The target is a DUF4258 domain-containing protein.

Target sequence: MIVESIRLRRKIKEKIETKHSITLIEIEKVLLENNPKFRKAKDCFIGMGLWKRHLTIFFNYNAKVKEAGIITAYPSSKWQIKLYKQMK

Starting antibody Fv, numbered sequentially along VH and along VL: VH: QVQLQESGPGLVKPSETLSLTCTVSGGSISSEYYNWGWIRQPPGKGLEWIGSIYYEDFTKYNPSLKSRVTISVDTSKNQFSLKMNSMTAADTAVYYCAREEIERSEYRVSRRSLGFQYWGQGTLVTVSS VL: QSALTQPPSVSGAPGQRVAISCTGSSANSGGSSEVHWYQQLPRTAPKLLIYGNDQRPSGVPDRFSGSQSGTSASLVITGLQPEDEADYFCQSYDRSLKAAVFGTGTKVTVL

Computed backbone of the complex, before any changes:
């Protein structure tokens, strides 16, 4: 999977910033720049990666324009970091 | 209007470290809308991208130079800098700093570059004993 | 590392049309990456001439145009003028290398 752009709706941006102090910049660096690993969930995709801290990011993917519409993001749990390290 | 100006030594001895600074005026270096790059041009030759620094100190480097290049930002002086170790005669070139425009909004970001729109005048660095 | 390939030189008489090609040598060099073009007059810094394949910055005459097709990009100068005599560089982003890549450069000579 290749992600070329990220869209973060206002309400989701406010929620993620308030709960986790996560900014669009952090999501950008993880998904676009720092060797993200992707997994398909039932109705969405999960991106995981490390920049300053390890993040888990849920998103909808538009394959035509390769755009990730962010659903939520949070600091990864220990189990998610372990999963990331095992993924290829 | 934003202006960029390179400063640093014009002469460097072989094996020594080059240190250049780009001073930005007419705009802030701390902006999520811009990347700050170093590009060089050996006399009579083409342009070579050395590296760029992005918002939040994220850096990218030319793979052929990565092992000996460091780019950093000093926000208090509105400057960004290039350090290049182990200089050789092949590193003799005009060194430019430049600002790259990117497509970005408050709620959308992409990898889309809009090009290097603002350039410094360039500074010649000669590597000679 | 691969560079974008350009012809070393092209020439034309005043008023004529010249075209400069820019082609990638890697699998990802010309795919989804947009191409920018720079004009460099003698002993000056490069100046952005075209960005995003075909967009002109403010102040660039409409006789300069760009396009991209598949594996290559093109810069076209119509109504060639003596002041267009310069070096021209394309530039793109190589996704596999995560690097900006400049073309080899083309000298335009006005006859």

All structures and binding effects described here were computed, and none was measured.

The first step combined VH R104F, V109I and S110R with VL S32T. VH R104 had formed a salt bridge with target E28, and VH V109 had lain against target I6, L24 and E28, its backbone hydrogen-bonded to I6. Both serines had grazed target E4, and VH S110 also S5 and L32. The variant ranked far below the starting design. It had no reliable pose, and no single mutation could be blamed.

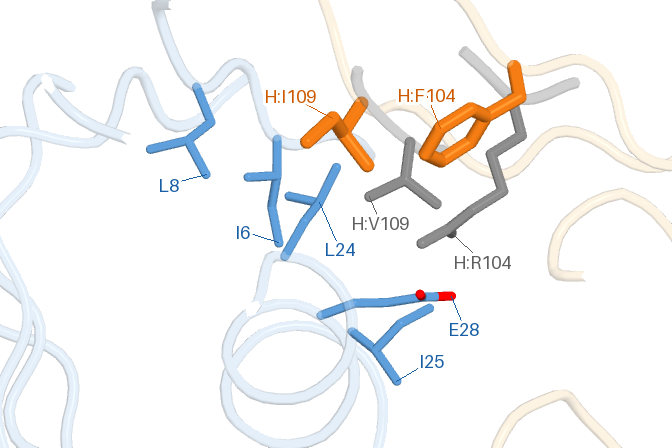
VH V109I and R104F overlaid on the starting pose near target I6, L24 and E28, with old side chains gray, new ones orange and target residues blue. In every panel, a dashed line is a polar contact in that particular model; a bond that most other predictions lack is treated as absent in the text.

Next came VH S105T, R108H and S113T with VL R95Y. Each arginine had made a salt bridge while sitting near a like charge: VH R108 paired with target E67 beside R7, and VL R95 with target E4 near K66. VH S105 had brushed target L24, and VH S113 had no lasting contact. Predicted binding was much stronger, and this became the current lead. VH H108 rested on target R7 and hydrogen-bonded to E67, VL Y95 made no stable contact, and the threonines behaved like the serines. Relief of charge repulsion may have helped, though no mutation was tested alone.

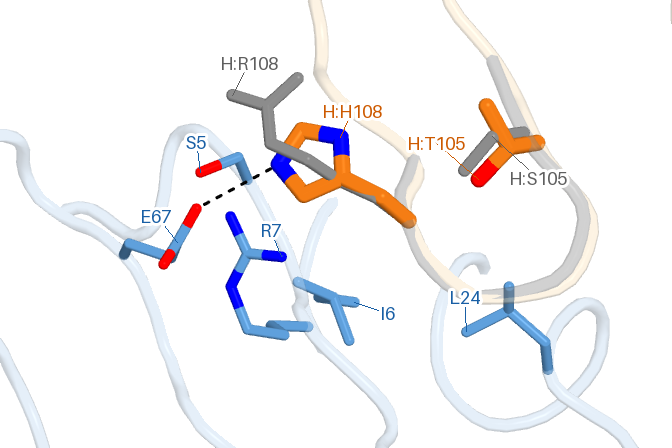
VH R108H and S105T with target R7, L24 and E67.

The following step introduced VH E56Y, E106K and Y107W with VL K98S. VH E56 had touched target W51 and paired with K52, while VH E106 had paired with target K13. VH Y107 had lain against target L8, R10 and K13, and VL K98 had bonded to the backbone of target E33. This design ranked lower. VH Y56 touched target I25 and W51, VH W107 kept the backbone bond to L8 but lost the packing there, and VL S98 lost contact. Losing both salt bridges and placing VH K106 near target K13 probably contributed.

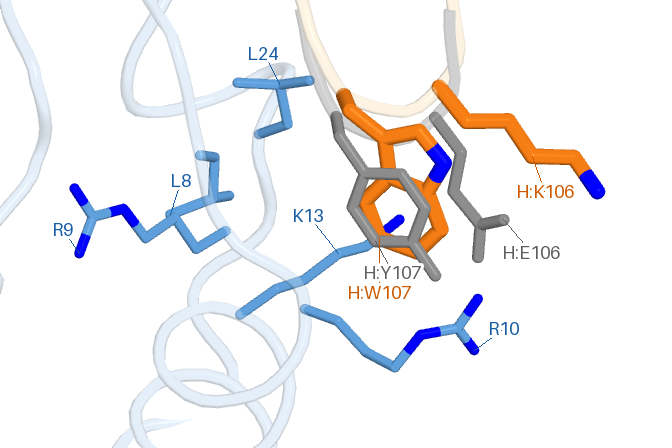
VH Y107W and E106K beside target L8, R10 and K13.

VH R111Y was then tried alone. This CDR-H3 arginine had rested against target E4 and L32, with a backbone hydrogen bond to E4. The variant ranked far lower. No dependable pose emerged, which suggested that a rigid, neutral ring was a poor substitute for a flexible cation in these acidic surroundings.

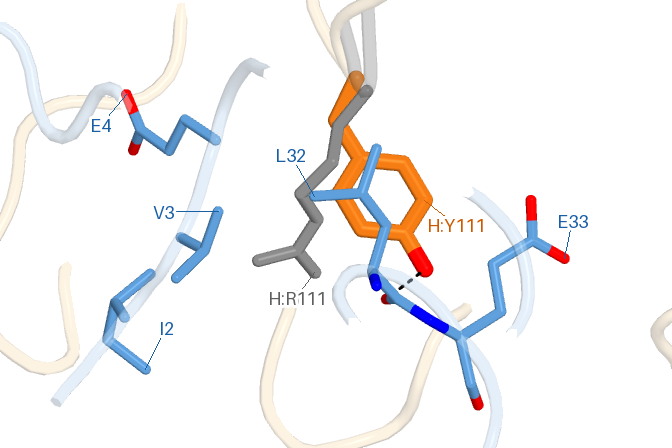
VH R111Y near target E4, L32 and E33.

Another single mutation, VH R104L, replaced the salt-bridge partner of target E28. Predicted binding weakened sharply. The complex could not be modelled with confidence. Leucine cannot pair with a carboxylate, so the lost bridge was the likely cause.

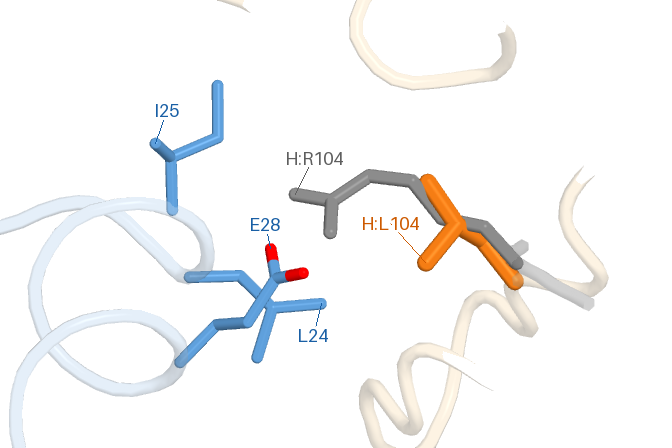
VH R104L overlaid on the lead's pose near target L24, I25 and E28.

VH Y54K and S110H changed residues that had leaned on target K29 and S5, respectively. The pair ranked well below the current lead, without a trustworthy pose. A lysine facing target K29 could have been repelled, or histidine could have crowded the target strand at S5.

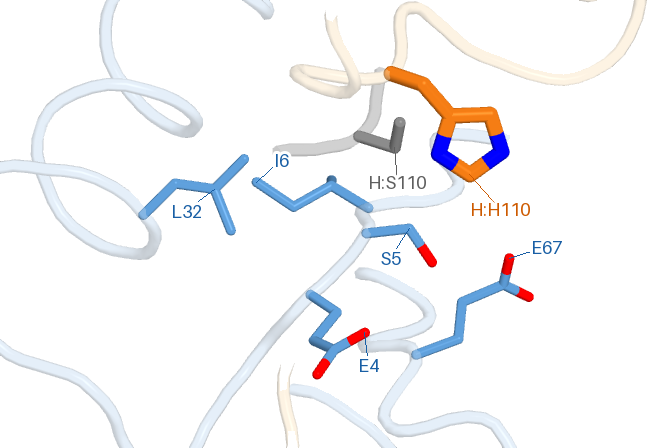
VH S110H overlaid on the lead's pose near target E4, S5 and I6.

The next step paired VH Y55I with VL E34D. VH Y55, in CDR-H2, had rested on target I25, whereas VL E34 had no regular partner. Predicted binding was stronger, and both mutations were carried forward. VH I55 still met target I25, VL D34 stayed out of contact, and VH R111 gained a salt bridge with target E4. That bridge or the aliphatic pairing with I25 may explain the gain, but neither mutation was isolated.

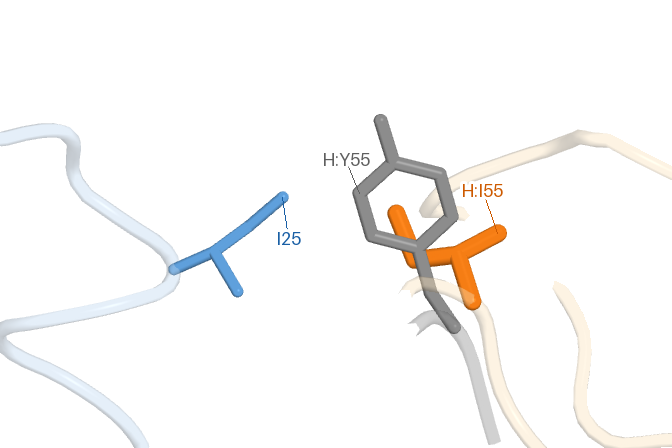
VH Y55I next to target I25.

VH E103R reversed the charge of a CDR-H3 residue that made no sustained contact with the target. The design ranked higher and became the current lead. The arginine also lacked a target partner, so contacts did not explain the result. An effect on loop shape or longer-range electrostatics was possible.

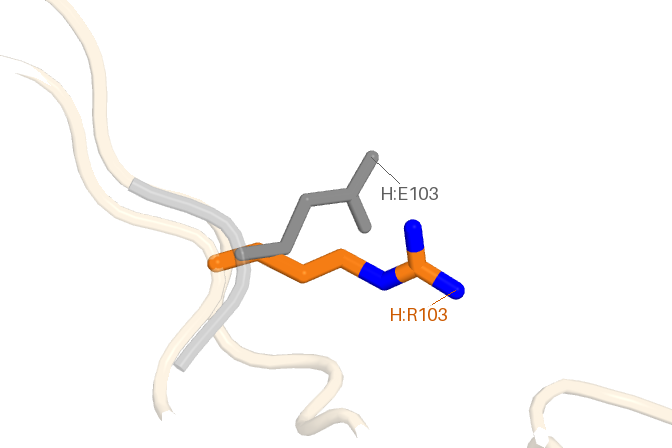
VH E103R, with no target residue near enough to show.

VH F58Y, Y107R, V109R and R111K came together. VH F58 had lain against target K29, E33 and W51. The other three had made backbone hydrogen bonds to target L8, I6 and E4, respectively, like one strand pairing with another. The variant ranked far lower, and its placement was uncertain. Backbone bonds need side chains that fit around them, and changing all three may have disturbed the pairing.

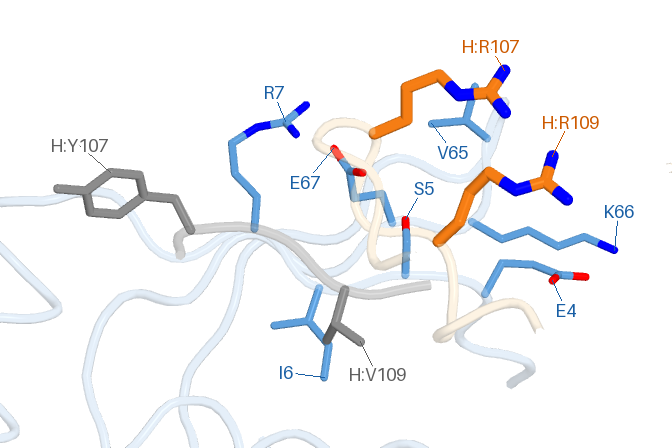
VH V109R and Y107R overlaid on the lead's pose near target S5, I6, R7 and E67.

VH Y107I and V109N revisited two of those positions, where tyrosine had covered target L8, R10 and K13 and valine had nestled among target I6, L24 and E28. Predicted binding was far weaker. No convincing pose was found. Isoleucine lacks the broad aromatic face, and asparagine brings a polar amide to a largely hydrophobic site, so either could have been costly.

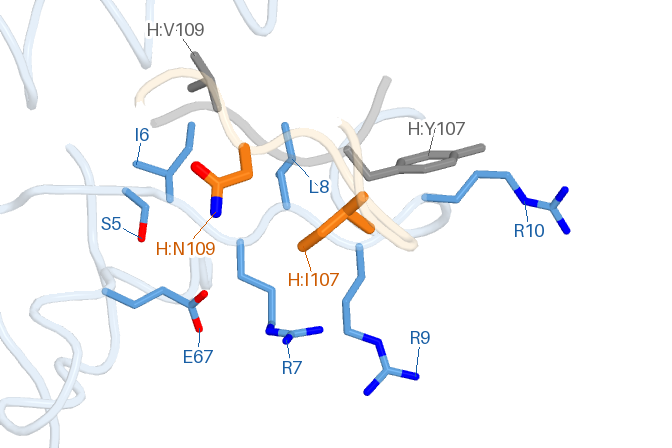
VH Y107I and V109N near target I6, L8 and R10.

VH F58E and R104N replaced the ring lying on target K29, E33 and W51 and the arginine paired with target E28. This combination fell far down the ranking. Neither new residue held a contact, and VH Y54, E106 and Y107 each lost an interaction. New hydrogen bonds from VL S33 and Y95 to target E4, and packing of VH R111 on target L32, did not compensate. Besides the lost bridge, a glutamate near target E33 was probably unfavorable.

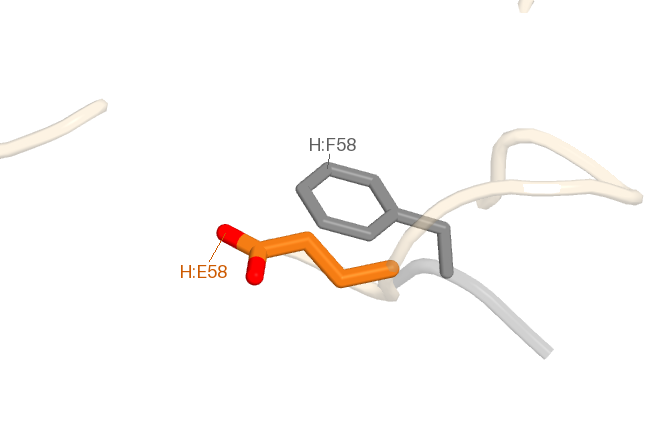
VH F58E, with the earlier binder overlaid on the new pose and no target residue in range.

VH V109I, on its own, added one carbon to the side chain seated among target I6, L24 and E28. Predicted binding dropped steeply. Isoleucine kept the backbone bond and the contacts with L24 and E28, but no longer packed against I6. VH E106 lost its backbone hydrogen bond to target K13, while VH H108 gained a bond to target S5. The site appeared so snug that a little extra bulk shifted the loop.

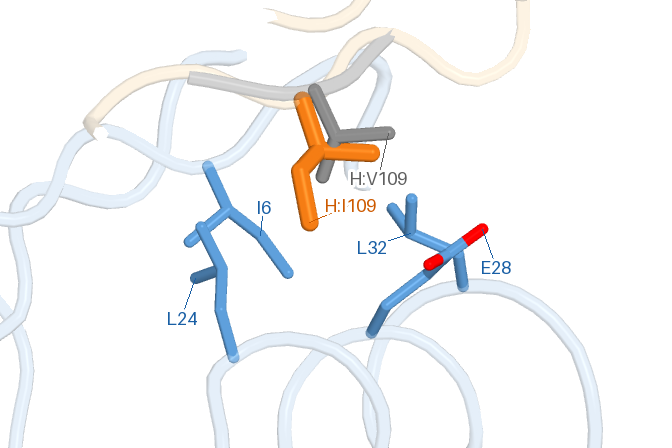
VH V109I among target I6, L24, E28 and L32.

The next step combined VH H108Q and V109R with VL G30P and K98R. VH H108 had engaged target R7 and E67, and VH V109 had filled the site by target I6 and L24. VL G30 had skimmed target I2, and VL K98 had bonded to the backbone of target E33. The design ranked much lower. VH R109 formed salt bridges with target E28 and E33 but gave up packing on I6 and L24. VH Q108 kept only the E67 bond, both VL positions loosened, and VH E106 lost its bonds to target K13. New salt bridges apparently could not make up for a poorer fit.

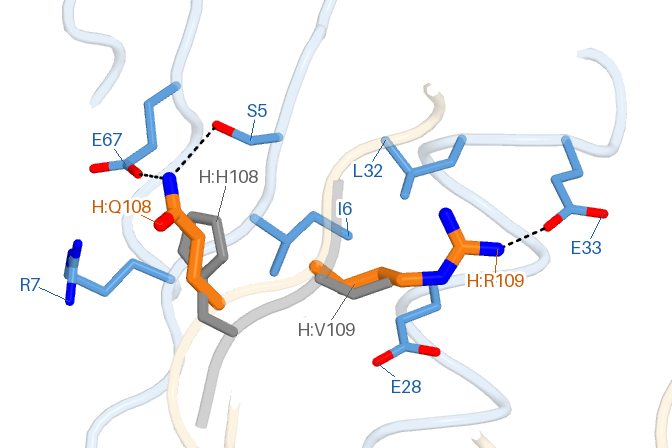
VH V109R and H108Q with target I6, R7, E28, E33 and E67.

VH Y54R, S110R and R111Y were tried with VL K98N. Previously, VH Y54 had leaned on target K29, VH S110 had grazed target E4, S5 and L32, VH R111 had paired with target E4, and VL K98 had bonded to target E33. Predicted binding was weaker. VH R54 paired with target E28 and VH R110 rested on target S5. VH Y111 touched target E4, S5, I6 and L32 and hydrogen-bonded to E28. However, VL N98 lost contact, and the VH K60 bridge to target E33 and VH F58 packing on W51 disappeared. The drop was milder than with VH R111Y alone in an earlier lead, perhaps because the added arginines restored positive charge nearby.

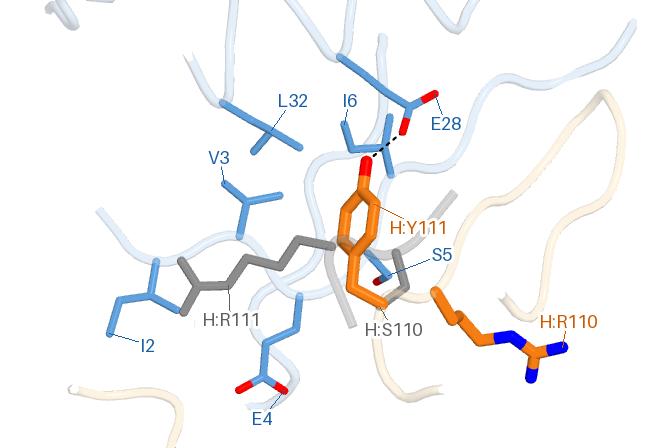
VH R111Y and S110R near target E4, S5, I6, E28 and L32.

Three reversions, VH I55Y, R103E and H108R, were joined by VL A100R. VH I55 had by now only brushed target I25, VH H108 had engaged target R7 and E67, and the other two had no settled contacts. The variant ranked far behind the current lead. VH Y55 packed on target I25 and VH R108 regained its bridge to E67, while VH E103 and VL R100 found no partner. Despite some new contacts elsewhere, VH Y54 left target K29 and VH F58 left W51. The result fitted the earlier gains, although VL A100R may have shared the blame.

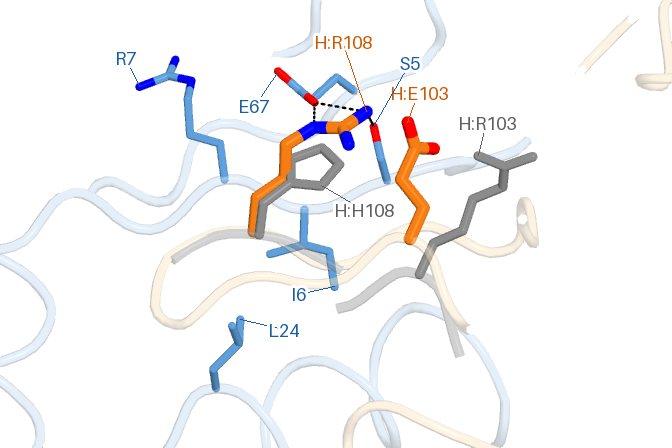
VH H108R and R103E with target R7, L24 and E67.

VH R111H replaced the arginine that lay along target E4 and paired with its charge. Predicted binding was much weaker. Histidine kept the backbone bond and touched target L32, but both its own position and VH R112 lost their salt bridges to E4. A shorter, mostly neutral side chain probably could not hold this end of the loop in place.

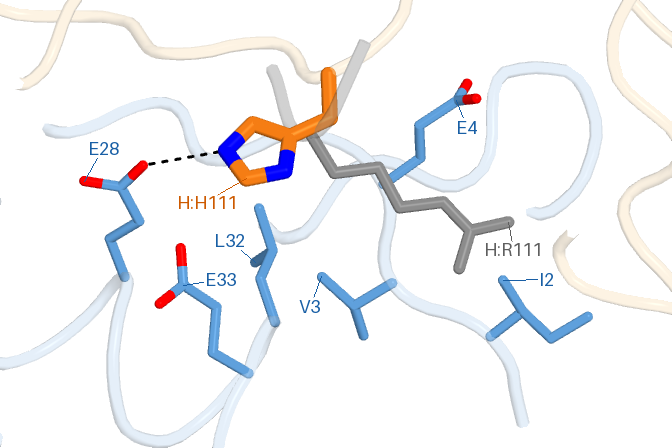
VH R111H near target E4, E28 and L32.

VH F58E was also paired with VH R104Y, again replacing the ring on target K29, E33 and W51 and the partner of target E28. The design ranked far lower and had no credible pose. As with every other replacement of VH R104, the positive charge facing E28 was gone, although VH F58E may have added to the loss.

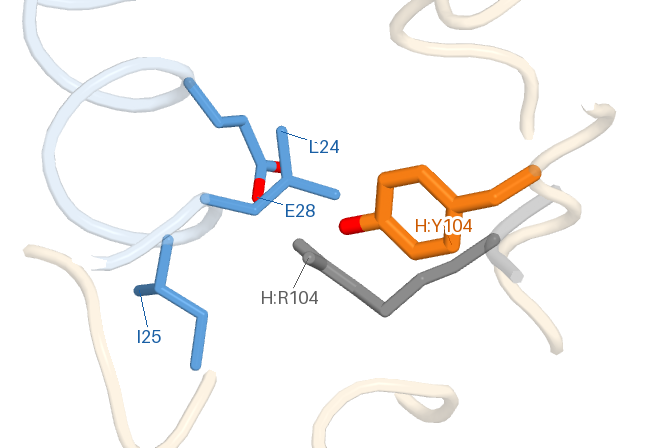
VH R104Y overlaid on the lead's pose near target L24, I25 and E28.

The best design was the lead established by VH E103R, which also carried VH Y55I, S105T, R108H and S113T and VL E34D and R95Y. It ranked far above the start, with a confidently predicted interface.

Final sequence: VH: QVQLQESGPGLVKPSETLSLTCTVSGGSISSEYYNWGWIRQPPGKGLEWIGSIYIEDFTKYNPSLKSRVTISVDTSKNQFSLKMNSMTAADTAVYYCAREEIRRTEYHVSRRTLGFQYWGQGTLVTVSS VL: QSALTQPPSVSGAPGQRVAISCTGSSANSGGSSDVHWYQQLPRTAPKLLIYGNDQRPSGVPDRFSGSQSGTSASLVITGLQPEDEADYFCQSYDYSLKAAVFGTGTKVTVL

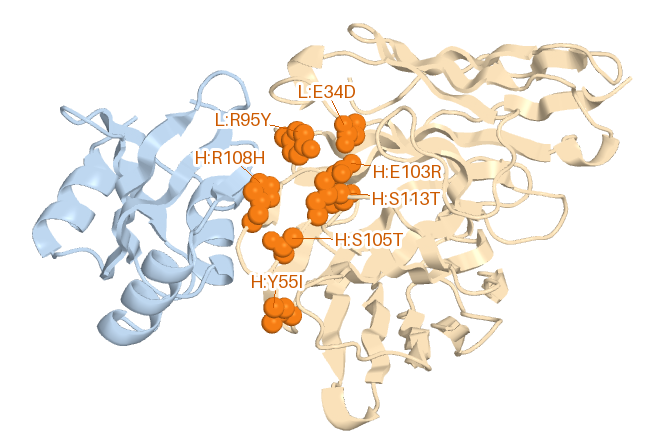
The final complex, with the target pale blue, the binder pale orange and side chains that differ from the start as orange spheres.

For this target, the predictions favor a CDR-H3 that pairs its backbone with target E4, I6 and L8 through VH R111, V109 and Y107. Single mutations give the firmest guidance: arginine at VH 104 for target E28, arginine at VH 111 for target E4, and a compact valine at VH 109 against target I6 and L24. Arginine is also preferred over glutamate at VH 103, without a direct contact.

Less certainly, the models favor histidine at VH 108 by target R7 and E67, tyrosine at VH 107, and aromatic VH Y54 and F58 over the target surface formed by K29, E33 and W51. Complementary charges complete the predicted interface: VH E106 with target K13, VH D57 with target K52, VH K60 with target E33, and VH R112 with target E4. The predictions argue against enlarging VH 109, neutralizing VH 104 or 111, placing positive charges beside target R7, K13 or K66, and trading close packing for extra salt bridges.